Substitutions in a minibinder designed against Rhodococcus pyridoxamine 5'-phosphate oxidase

Target sequence: MLRRMMTSGERHKFLAALHVGVIAVVRDGRAPLAVPVWYGYAPGGDVYVWTRRGSMKDRLIRIAGRYSLVVQDEQPPYRYVSVEGPAEFDETPSISDFRRLVRRYLPVDKVDQFVEREFDGRGIIIRMRPEHWHAVNYSESPGTFE

Starting binder sequence (74 residues): SEKEEYKAFLKEFVAAMKEHKDEVKKIVKENPDLSPEDILQKIALKFSDEKGFLGVLFMPDEVVKEALGEAFFQ

Backbone model:
Amino acid sequence: MLRRMMTSGERHKFLAALHVGVIAVVRDGRAPLAVPVWYGYAPGGDVYVWTRRGSMKDRLIRIAGRYSLVVQDEQPPYRYVSVEGPAEFDETPSISDFRRLVRRYLPVDKVDQFVEREFDGRGIIIRMRPEHWHAVNYSESPGTFE
Amino acid sequence: SEKEEYKAFLKEFVAAMKEHKDEVKKIVKENPDLSPEDILQKIALKFSDEKGFLGVLFMPDEVVKEALGEAFFQ
Repeated sequence: MLRRMMTSGERHKFLAALHVGVIAVVRDGRAPLAVPVWYGYAPGGDVYVWTRRGSMKDRLIRIAGRYSLVVQDEQPPYRYVSVEGPAEFDETPSISDFRRLVRRYLPVDKVDQFVEREFDGRGIIIRMRPEHWHAVNYSESPGTFE
Repeated sequence: SEKEEYKAFLKEFVAAMKEHKDEVKKIVKENPDLSPEDILQKIALKFSDEKGFLGVLFMPDEVVKEALGEAFFQ
């Protein structure tokens, strides 16, 4: 097939770049949960997702013990990264932990207002250790597939 | 190791700041009341595209401060 797998460095940088991710979480008797999320990531580190305690994400990831995250380009030429691994829970994330995640997605002048409104003691951070990657770049092979 | 990966990534970030130093200086000059973290966010968002520089926000503060102090505030 006409595509190129990303190198380790490429996939780490792509995941660290600005995307809204989609998580996928297995569940019994139904298709996996797949929903958009804000996430945090530094190259070589873990994935961080914030959610409300008792949310569907919280409940399902606790049962499954792991989740997948997918990020992609929304415009051609396309690239995507899928990464999965075991999850760990921070039951009492600090306001600084939450603010770092928000800083990815909101301009500086909106961050504090959002954090003050949304950080109410009911949030958790679910950290995932990347174990398996599937990372594809179509931008360098478009002509050979035609 | 994780520490070596952070160092390599921060070298790239510092190099990008040097390449665009006039824009970085403008951000710093125009925002004298912002915290270092707010300034870092503005810089990372400005230059974060293909290089993943938003990842700097998730690195240990001490590592980031040393790299920025060495290249940026000296």

The site combined a loop running from target G40 to D46, a stretch from H12 to L18, and an arginine-rich helical region from R99 to V108. In the starting design, binder helix 1 lay against target H12, K13 and A42 to G44, helix 3 met R103 and V108, and helix 4 placed F58 between the loop and the arginine-rich helix. All structures and binding effects described here were computed, and none was measured. Each mutant was built on and compared with the working design, the best obtained up to that point.

(1) The first substitution was A to K at position 8, a helix 1 residue without stable target contact. It rendered the binder neither more nor less potent in predicted binding. K8 also found no partner, which probably explains the indifference, although binder L54 lost its packing on target L18. The starting design was retained.

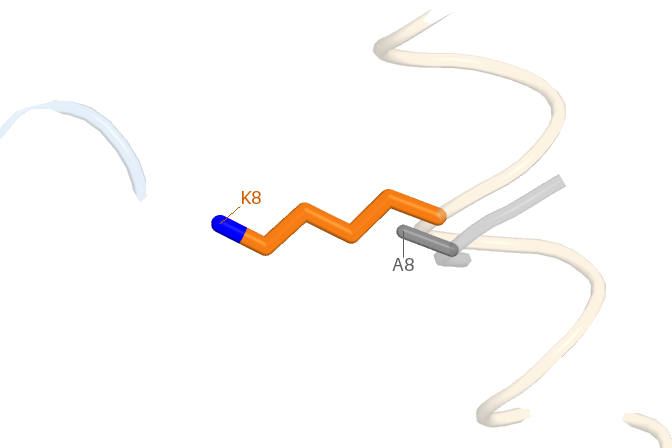
A to K at position 8, with no target residue near enough to draw; close-ups show the old side chain in gray, the new one in orange and target residues in blue. These views use one predicted model apiece and draw its polar contacts as dashes; the discussion ignores those that don't recur across predictions.

(2) This mutant combined E to Q at position 5 with L to I at position 54. E5 had hydrogen-bonded to target H12 and packed on H12, P43 and G44, while L54, in helix 4, had rested on target L18. With the pair, predicted binding held steady. Q5 touched only G44, I54 shifted to target R104, and binder F58 left target A42. Either the original contacts mattered little or the changes offset each other. Neither substitution was kept.

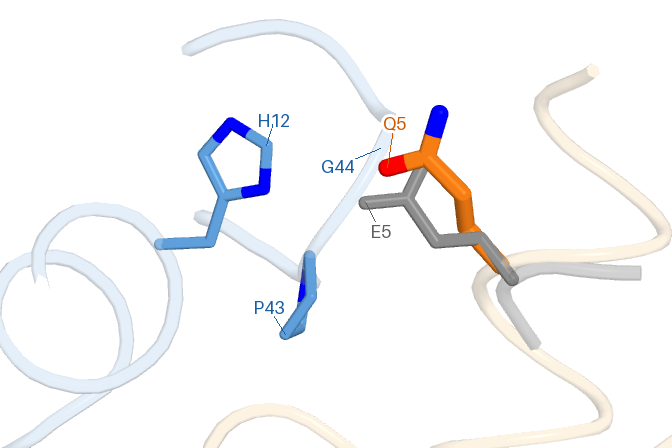
E to Q at position 5, with target H12, P43 and G44.

(3) L to D at position 57 replaced a helix 4 leucine that packed on target R103. Afterward, the binder was predicted to hold the target more loosely than the working design did. No reliable pose emerged, so the contacts of D57 could not be assigned. A carboxylate might seem suited to nearby arginines, but it probably could not replace nonpolar packing along their side chains. The leucine stayed.

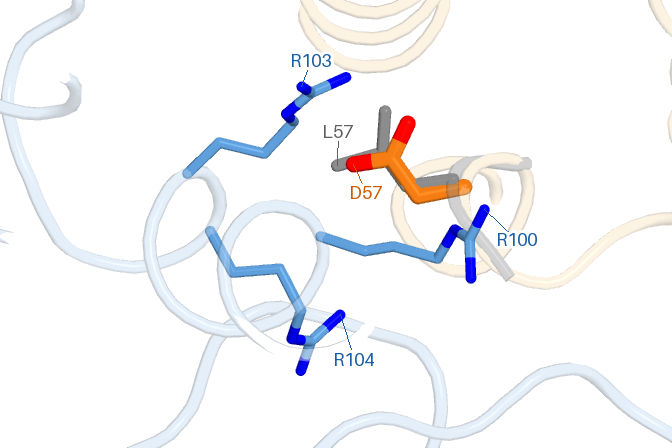
L to D at position 57, with target R100, R103 and R104.

(4) Y to K at position 6 exchanged a helix 1 tyrosine that lay against target A42. The modelled hold on the target tightened. K6 and binder E2 both packed on target G44, and binder F58 traded target A42 for Y48. Lysine formed no salt bridge, so removing the bulky ring may have let the binder settle better against the loop. This mutant became the working design.

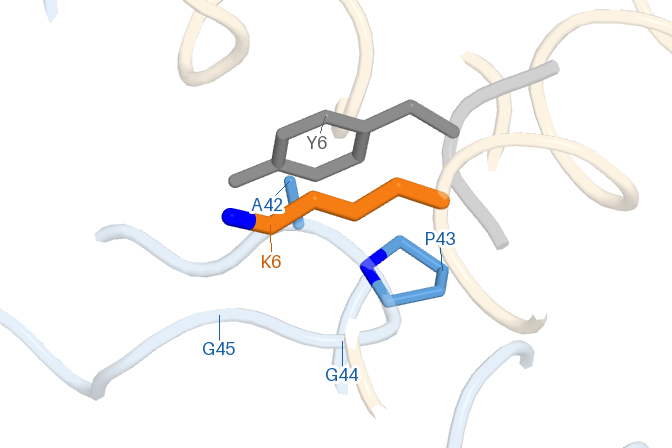
Y to K at position 6, with target A42, P43, G44 and G45.

(5) E to R at position 2 reversed the charge of a helix 1 residue that touched only target G44. This made the binder more potent in predicted binding. R2 formed a salt bridge with target D46, hydrogen-bonded to the G44 backbone, and packed on G44, G45 and R129. A long, positive side chain plausibly suited an acidic spot that glutamate would have repelled. R2 was carried forward.

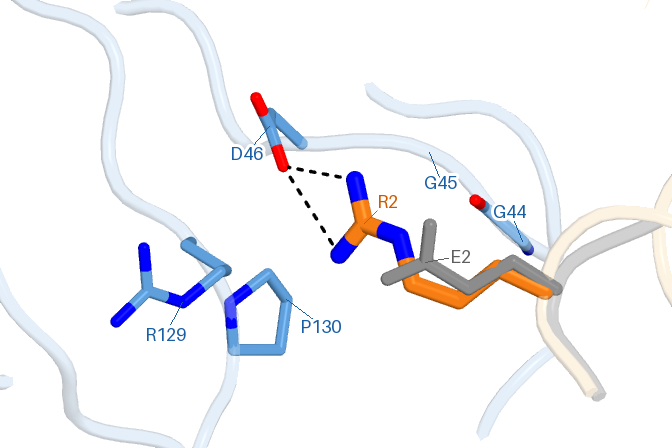
E to R at position 2, with target G44, G45, D46, R129 and P130.

(6) E to T at position 5 was paired with D to W at position 49. E5 had packed on target H12; D49, in a binder loop, had packed on target A17 and hydrogen-bonded to the L18 backbone. With these substitutions, computed binding weakened. T5 touched H12, P43 and G44, but W49 made no lasting contact. Helix 4 gained backbone hydrogen bonds, while binder D38 and Q41 lost polar links to the R103 side chain. Losing the D49 anchor was a plausible cause, though it was not isolated. Both were discarded.

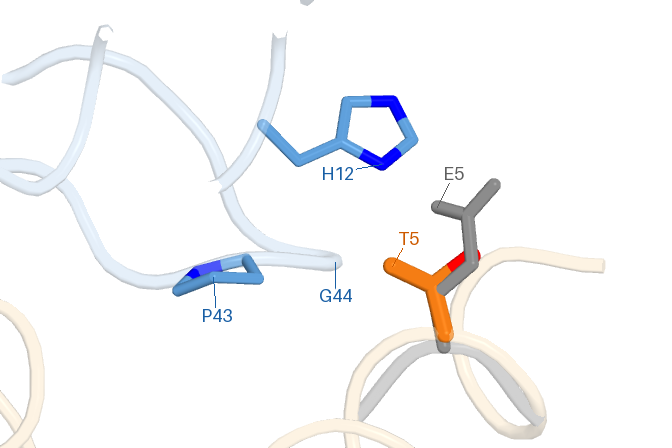
E to T at position 5, with target H12, P43 and G44.

(7) L to I at position 54 was combined with G to L at position 55, both in helix 4. L54 had packed on target L18, and G55 had grazed target A16, Y41 and A42. The mutant was predicted to hold the target far more loosely than the working design, and its pose was unreliable. Since I54 had been tolerated in mutant 2, the likelier cause was leucine crowding a space that accommodated glycine. The working design was unchanged.

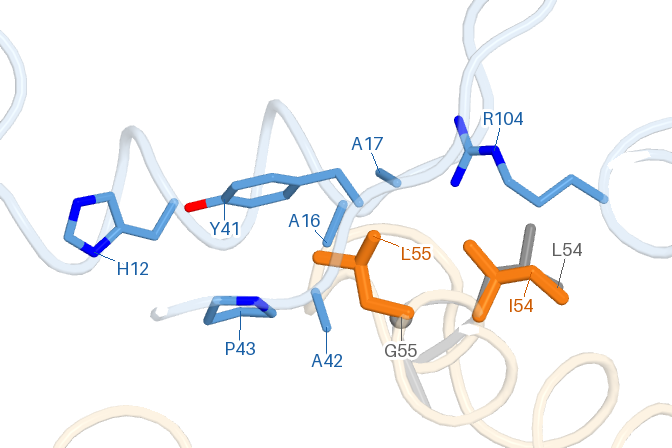
L to I at position 54 and G to L at position 55, laid onto the earlier design's pose, with target residues including A16, Y41, A42 and R104.

(8) Helix 1 received K to E at position 3 and E to D at position 5. K3 had no persistent target contact, and E5 packed on target H12. The predicted hold tightened. E3 remained away from the target and D5 still packed on H12, so the contacts did not explain the gain, and neither substitution could be credited alone. Both entered the working design.

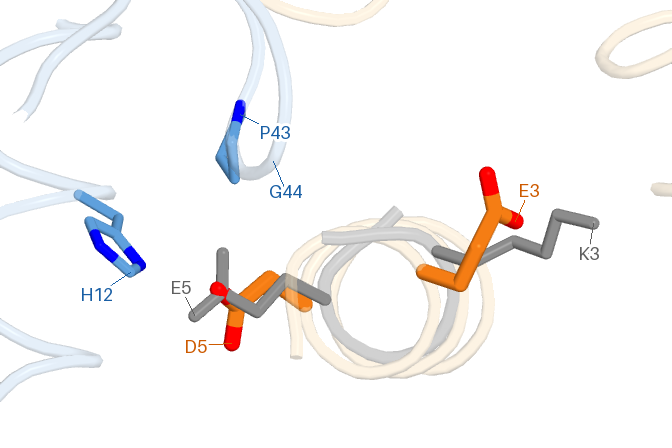
E to D at position 5 and K to E at position 3, with target H12, P43 and G44.

(9) D to L at position 5 and E to Q at position 50 removed acidic groups that had, respectively, packed on target H12 and formed a salt bridge with target R79. Together they left the binder less potent in predicted binding. L5 packed on H12 and G44, while Q50, in the loop, only brushed target K13. Loss of the R79 charge pair offered a reasonable explanation, but L5 may have contributed. Neither was adopted.

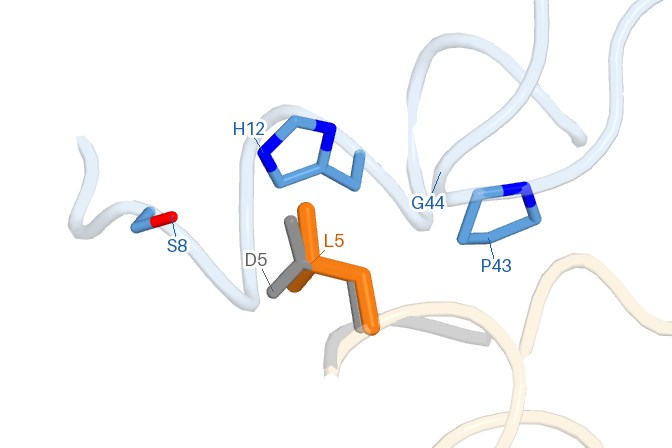
D to L at position 5, with target S8, H12, P43 and G44.

(10) K to E at position 42 altered a helix 3 residue that by then only grazed target V108. With this substitution, modelled binding weakened. E42 was equally peripheral, but neighboring binder Q41 lost its hydrogen bonds to target R103 and the L106 backbone, while binder E37 came to rest on R103. The charge reversal may have acted indirectly, by disturbing how helix 3 sat. K42 was retained.

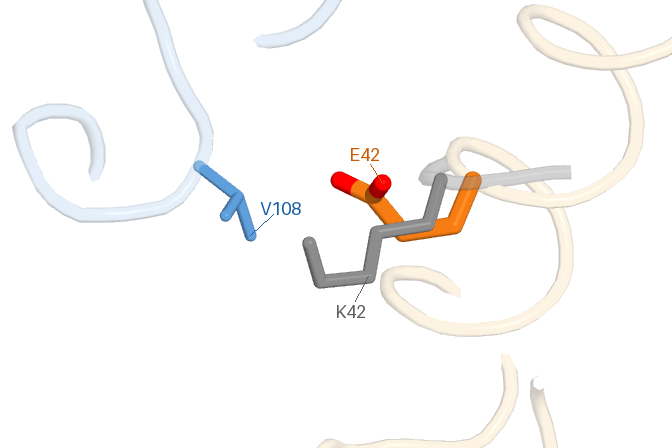
K to E at position 42, with target V108.

(11) Helix 3 received P to L at position 36 and Q to F at position 41. P36 had no regular partner on the target. Q41 had packed on target R103 and V108 and hydrogen-bonded to R103 and the backbones of R103 and L106. After these substitutions, the binder was predicted to hold on more tightly than the working design. L36 stayed off the target, F41 packed on R103, binder E37 and D38 formed salt bridges with target R99, and E37 packed on R100. Contacts from binder D38 to V108 and L57 to R103 were lost. An aromatic ring against arginine, or a reseated helix, may have outweighed the missing hydrogen bonds. Both substitutions were kept, their contributions unresolved.

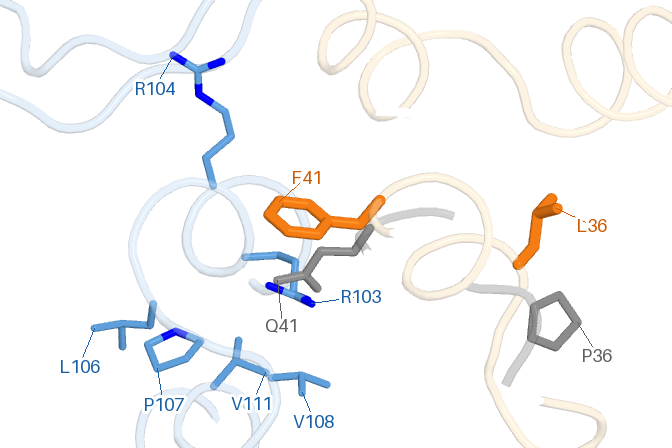
Q to F at position 41 and P to L at position 36, with target residues including R103, R104, L106 and V108.

(12) This mutant carried E to D at position 12 and L to F at position 57. E12, in helix 1, had formed a salt bridge with target K13, and the L57 backbone had hydrogen-bonded to target R100. The computed hold loosened. D12 and F57 kept only marginal contact with those partners, although binder E37 gained a salt bridge with R100. Aspartate was probably too short to reach K13, and the ring may have fitted poorly; either could account for the decline. Both were dropped.

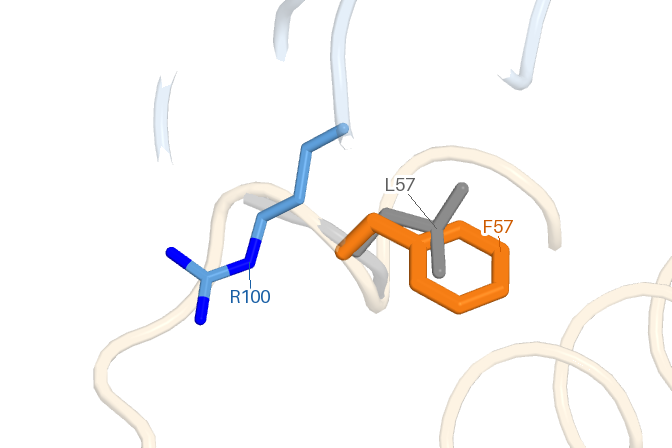
L to F at position 57, with target R100.

(13) The substitutions were L to M at position 54, M to Y at position 59 and Q to N at position 74. L54 had lightly touched target A16, L18 and R104; M59, just after helix 4, had packed on target A42; and the terminal Q74 had no stable contact. The combination rendered the binder more potent in predicted binding. Y59 kept the A42 packing and added a hydrogen bond to the target P43 backbone, while M54 and N74 had no settled partners. Binder E37 exchanged its R99 salt bridge for ones to R100 and R103, F41 reached V108, and K6 left G44. Tyrosine, offering both a ring and a hydroxyl, was the most plausible contributor, but was not tested alone. All three were carried forward.

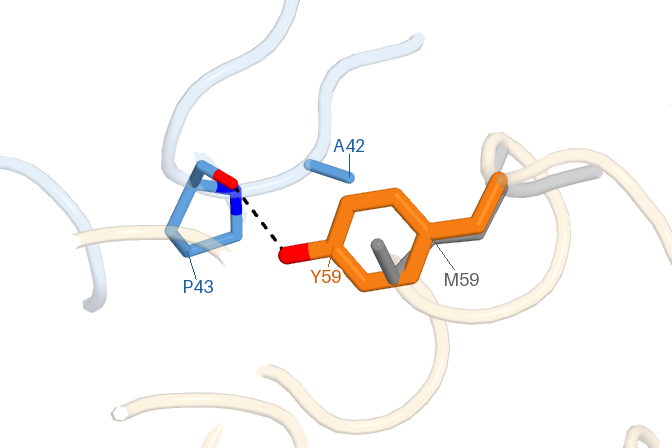
M to Y at position 59, with target A42 and P43.

(14) D to E at position 49 was paired with Y to N at position 59. D49 had packed on target A17 and L18 and hydrogen-bonded to the L18 backbone; Y59 had engaged target A42 and P43. With the pair, predicted binding weakened sharply. E49 lost its contacts despite keeping the charge, and N59 scarcely reached the loop. The binder's E37 salt bridge to R103 and L57 hydrogen bond to R100 also disappeared. Side-chain length probably mattered at one or both positions. The mutant was set aside.

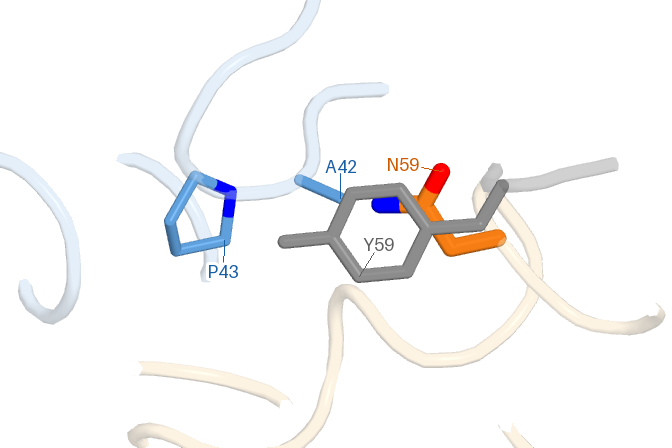
Y to N at position 59, with target A42 and P43.

(15) L to D at position 57 was made in the current background, where L57 packed on target R100 and R103 and hydrogen-bonded to R100 through its backbone. The binder was then expected to hold on much more loosely than the working design. D57 packed on R103 and formed a salt bridge with it, but lost R100, as did the packing of binder E37. Consistent with mutant 3, a charge seemed a poor exchange for the leucine's nonpolar surface. L57 remained.

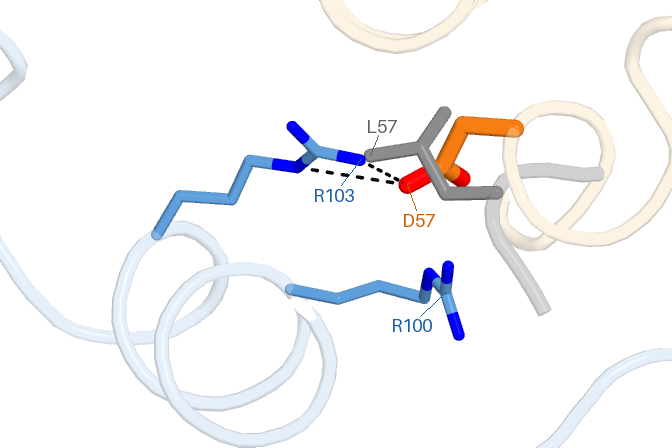
L to D at position 57, with target R100 and R103.

(16) This mutant combined F to Y at position 41, D to L at position 49 and F to E at position 58. F41 had packed on target R103 and V108, D49 had engaged target A17 and L18, and F58 had nestled among target G40, Y41, Y48, R100, L101 and R104. The modelled hold loosened greatly. Binder Y41 preserved the earlier packing, but L49 lost the backbone hydrogen bond, and E58 retained only Y48, now with a hydrogen bond, while picking up A42. Salt bridges to target R79 and R99 also broke. Placing a charge in the ring's pocket was probably costly, though the substitutions were not separated. None was kept.

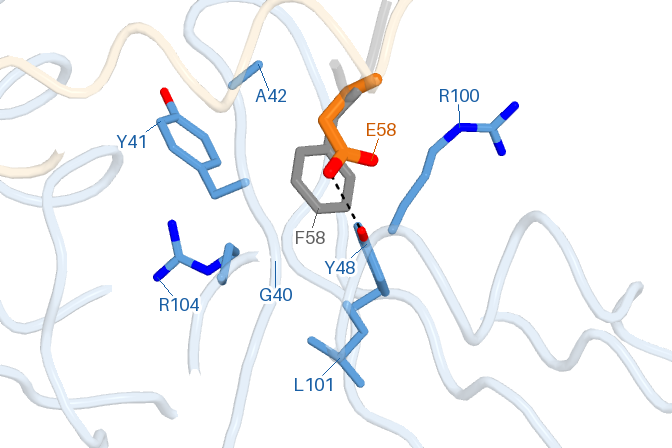
F to E at position 58, with target G40, Y41, A42, Y48, R100, L101 and R104.

(17) The substitutions were D to N at position 5, D to P at position 49 and L to Y at position 57. D5 had packed on target H12, D49 had engaged A17 and L18, and L57 had lain against R100 and R103. They rendered the binder far less potent in predicted binding. N5 stayed on H12, and Y57 packed on both arginines and hydrogen-bonded to the R100 backbone, but P49 disengaged. Binder F58 also lost target L101, and E37 its salt bridge with R103. Proline may have distorted the loop as well as removing its hydrogen bond, although the other substitutions could have shared responsibility. The working design stood.

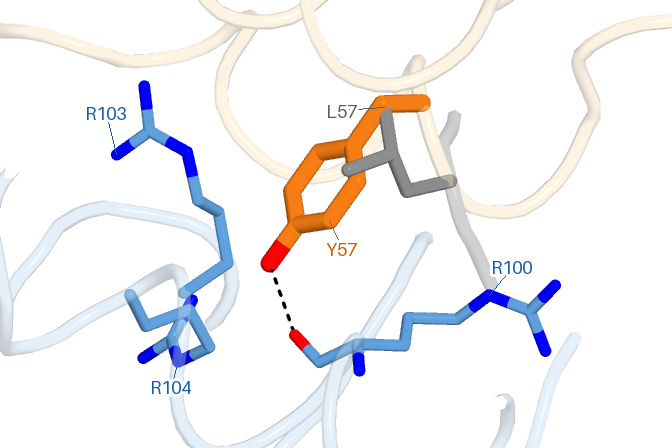
L to Y at position 57, with target R100, R103 and R104.

Mutant 13 was the best design overall. Its predicted binding was far better than that of the starting design, and its interface was modelled with confidence.

Final binder sequence: SREEDKKAFLKEFVAAMKEHKDEVKKIVKENPDLSLEDILFKIALKFSDEKGFMGVLFYPDEVVKEALGEAFFN

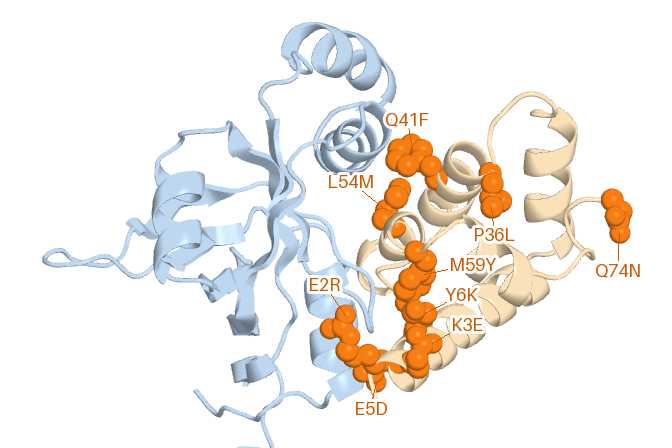
The whole final complex, with the target in pale blue, the binder in pale orange and side chains that differ from the start as orange spheres.

The predictions favored an aromatic core at binder F58, between the target's G40 loop and arginine-rich helix, flanked by aliphatic L57 against R100 and R103. Along the target loop, they favored arginine at binder position 2 to pair with D46, and lysine over tyrosine at position 6; each was supported by a single substitution. Tyrosine at position 59, reaching A42 and P43, and phenylalanine at position 41, against R103 and V108, arrived in favorable combinations. Acidic binder residues met the target's positive charges: E12 with K13, E37 and D38 with R99, R100 and R103, and E50 with R79. Short, polar D49 anchored the binder loop to the L18 backbone, and every mutant replacing it fared worse, although each carried other changes.

The predictions argued against adding acid indiscriminately to face this basic surface, since both D57 and E42 were unfavorable on their own. With less certainty, they also argued against a charge at position 58, a bulky side chain at position 55, an aromatic ring at position 57, and shortening or neutralizing the acids that reached target K13 and R79.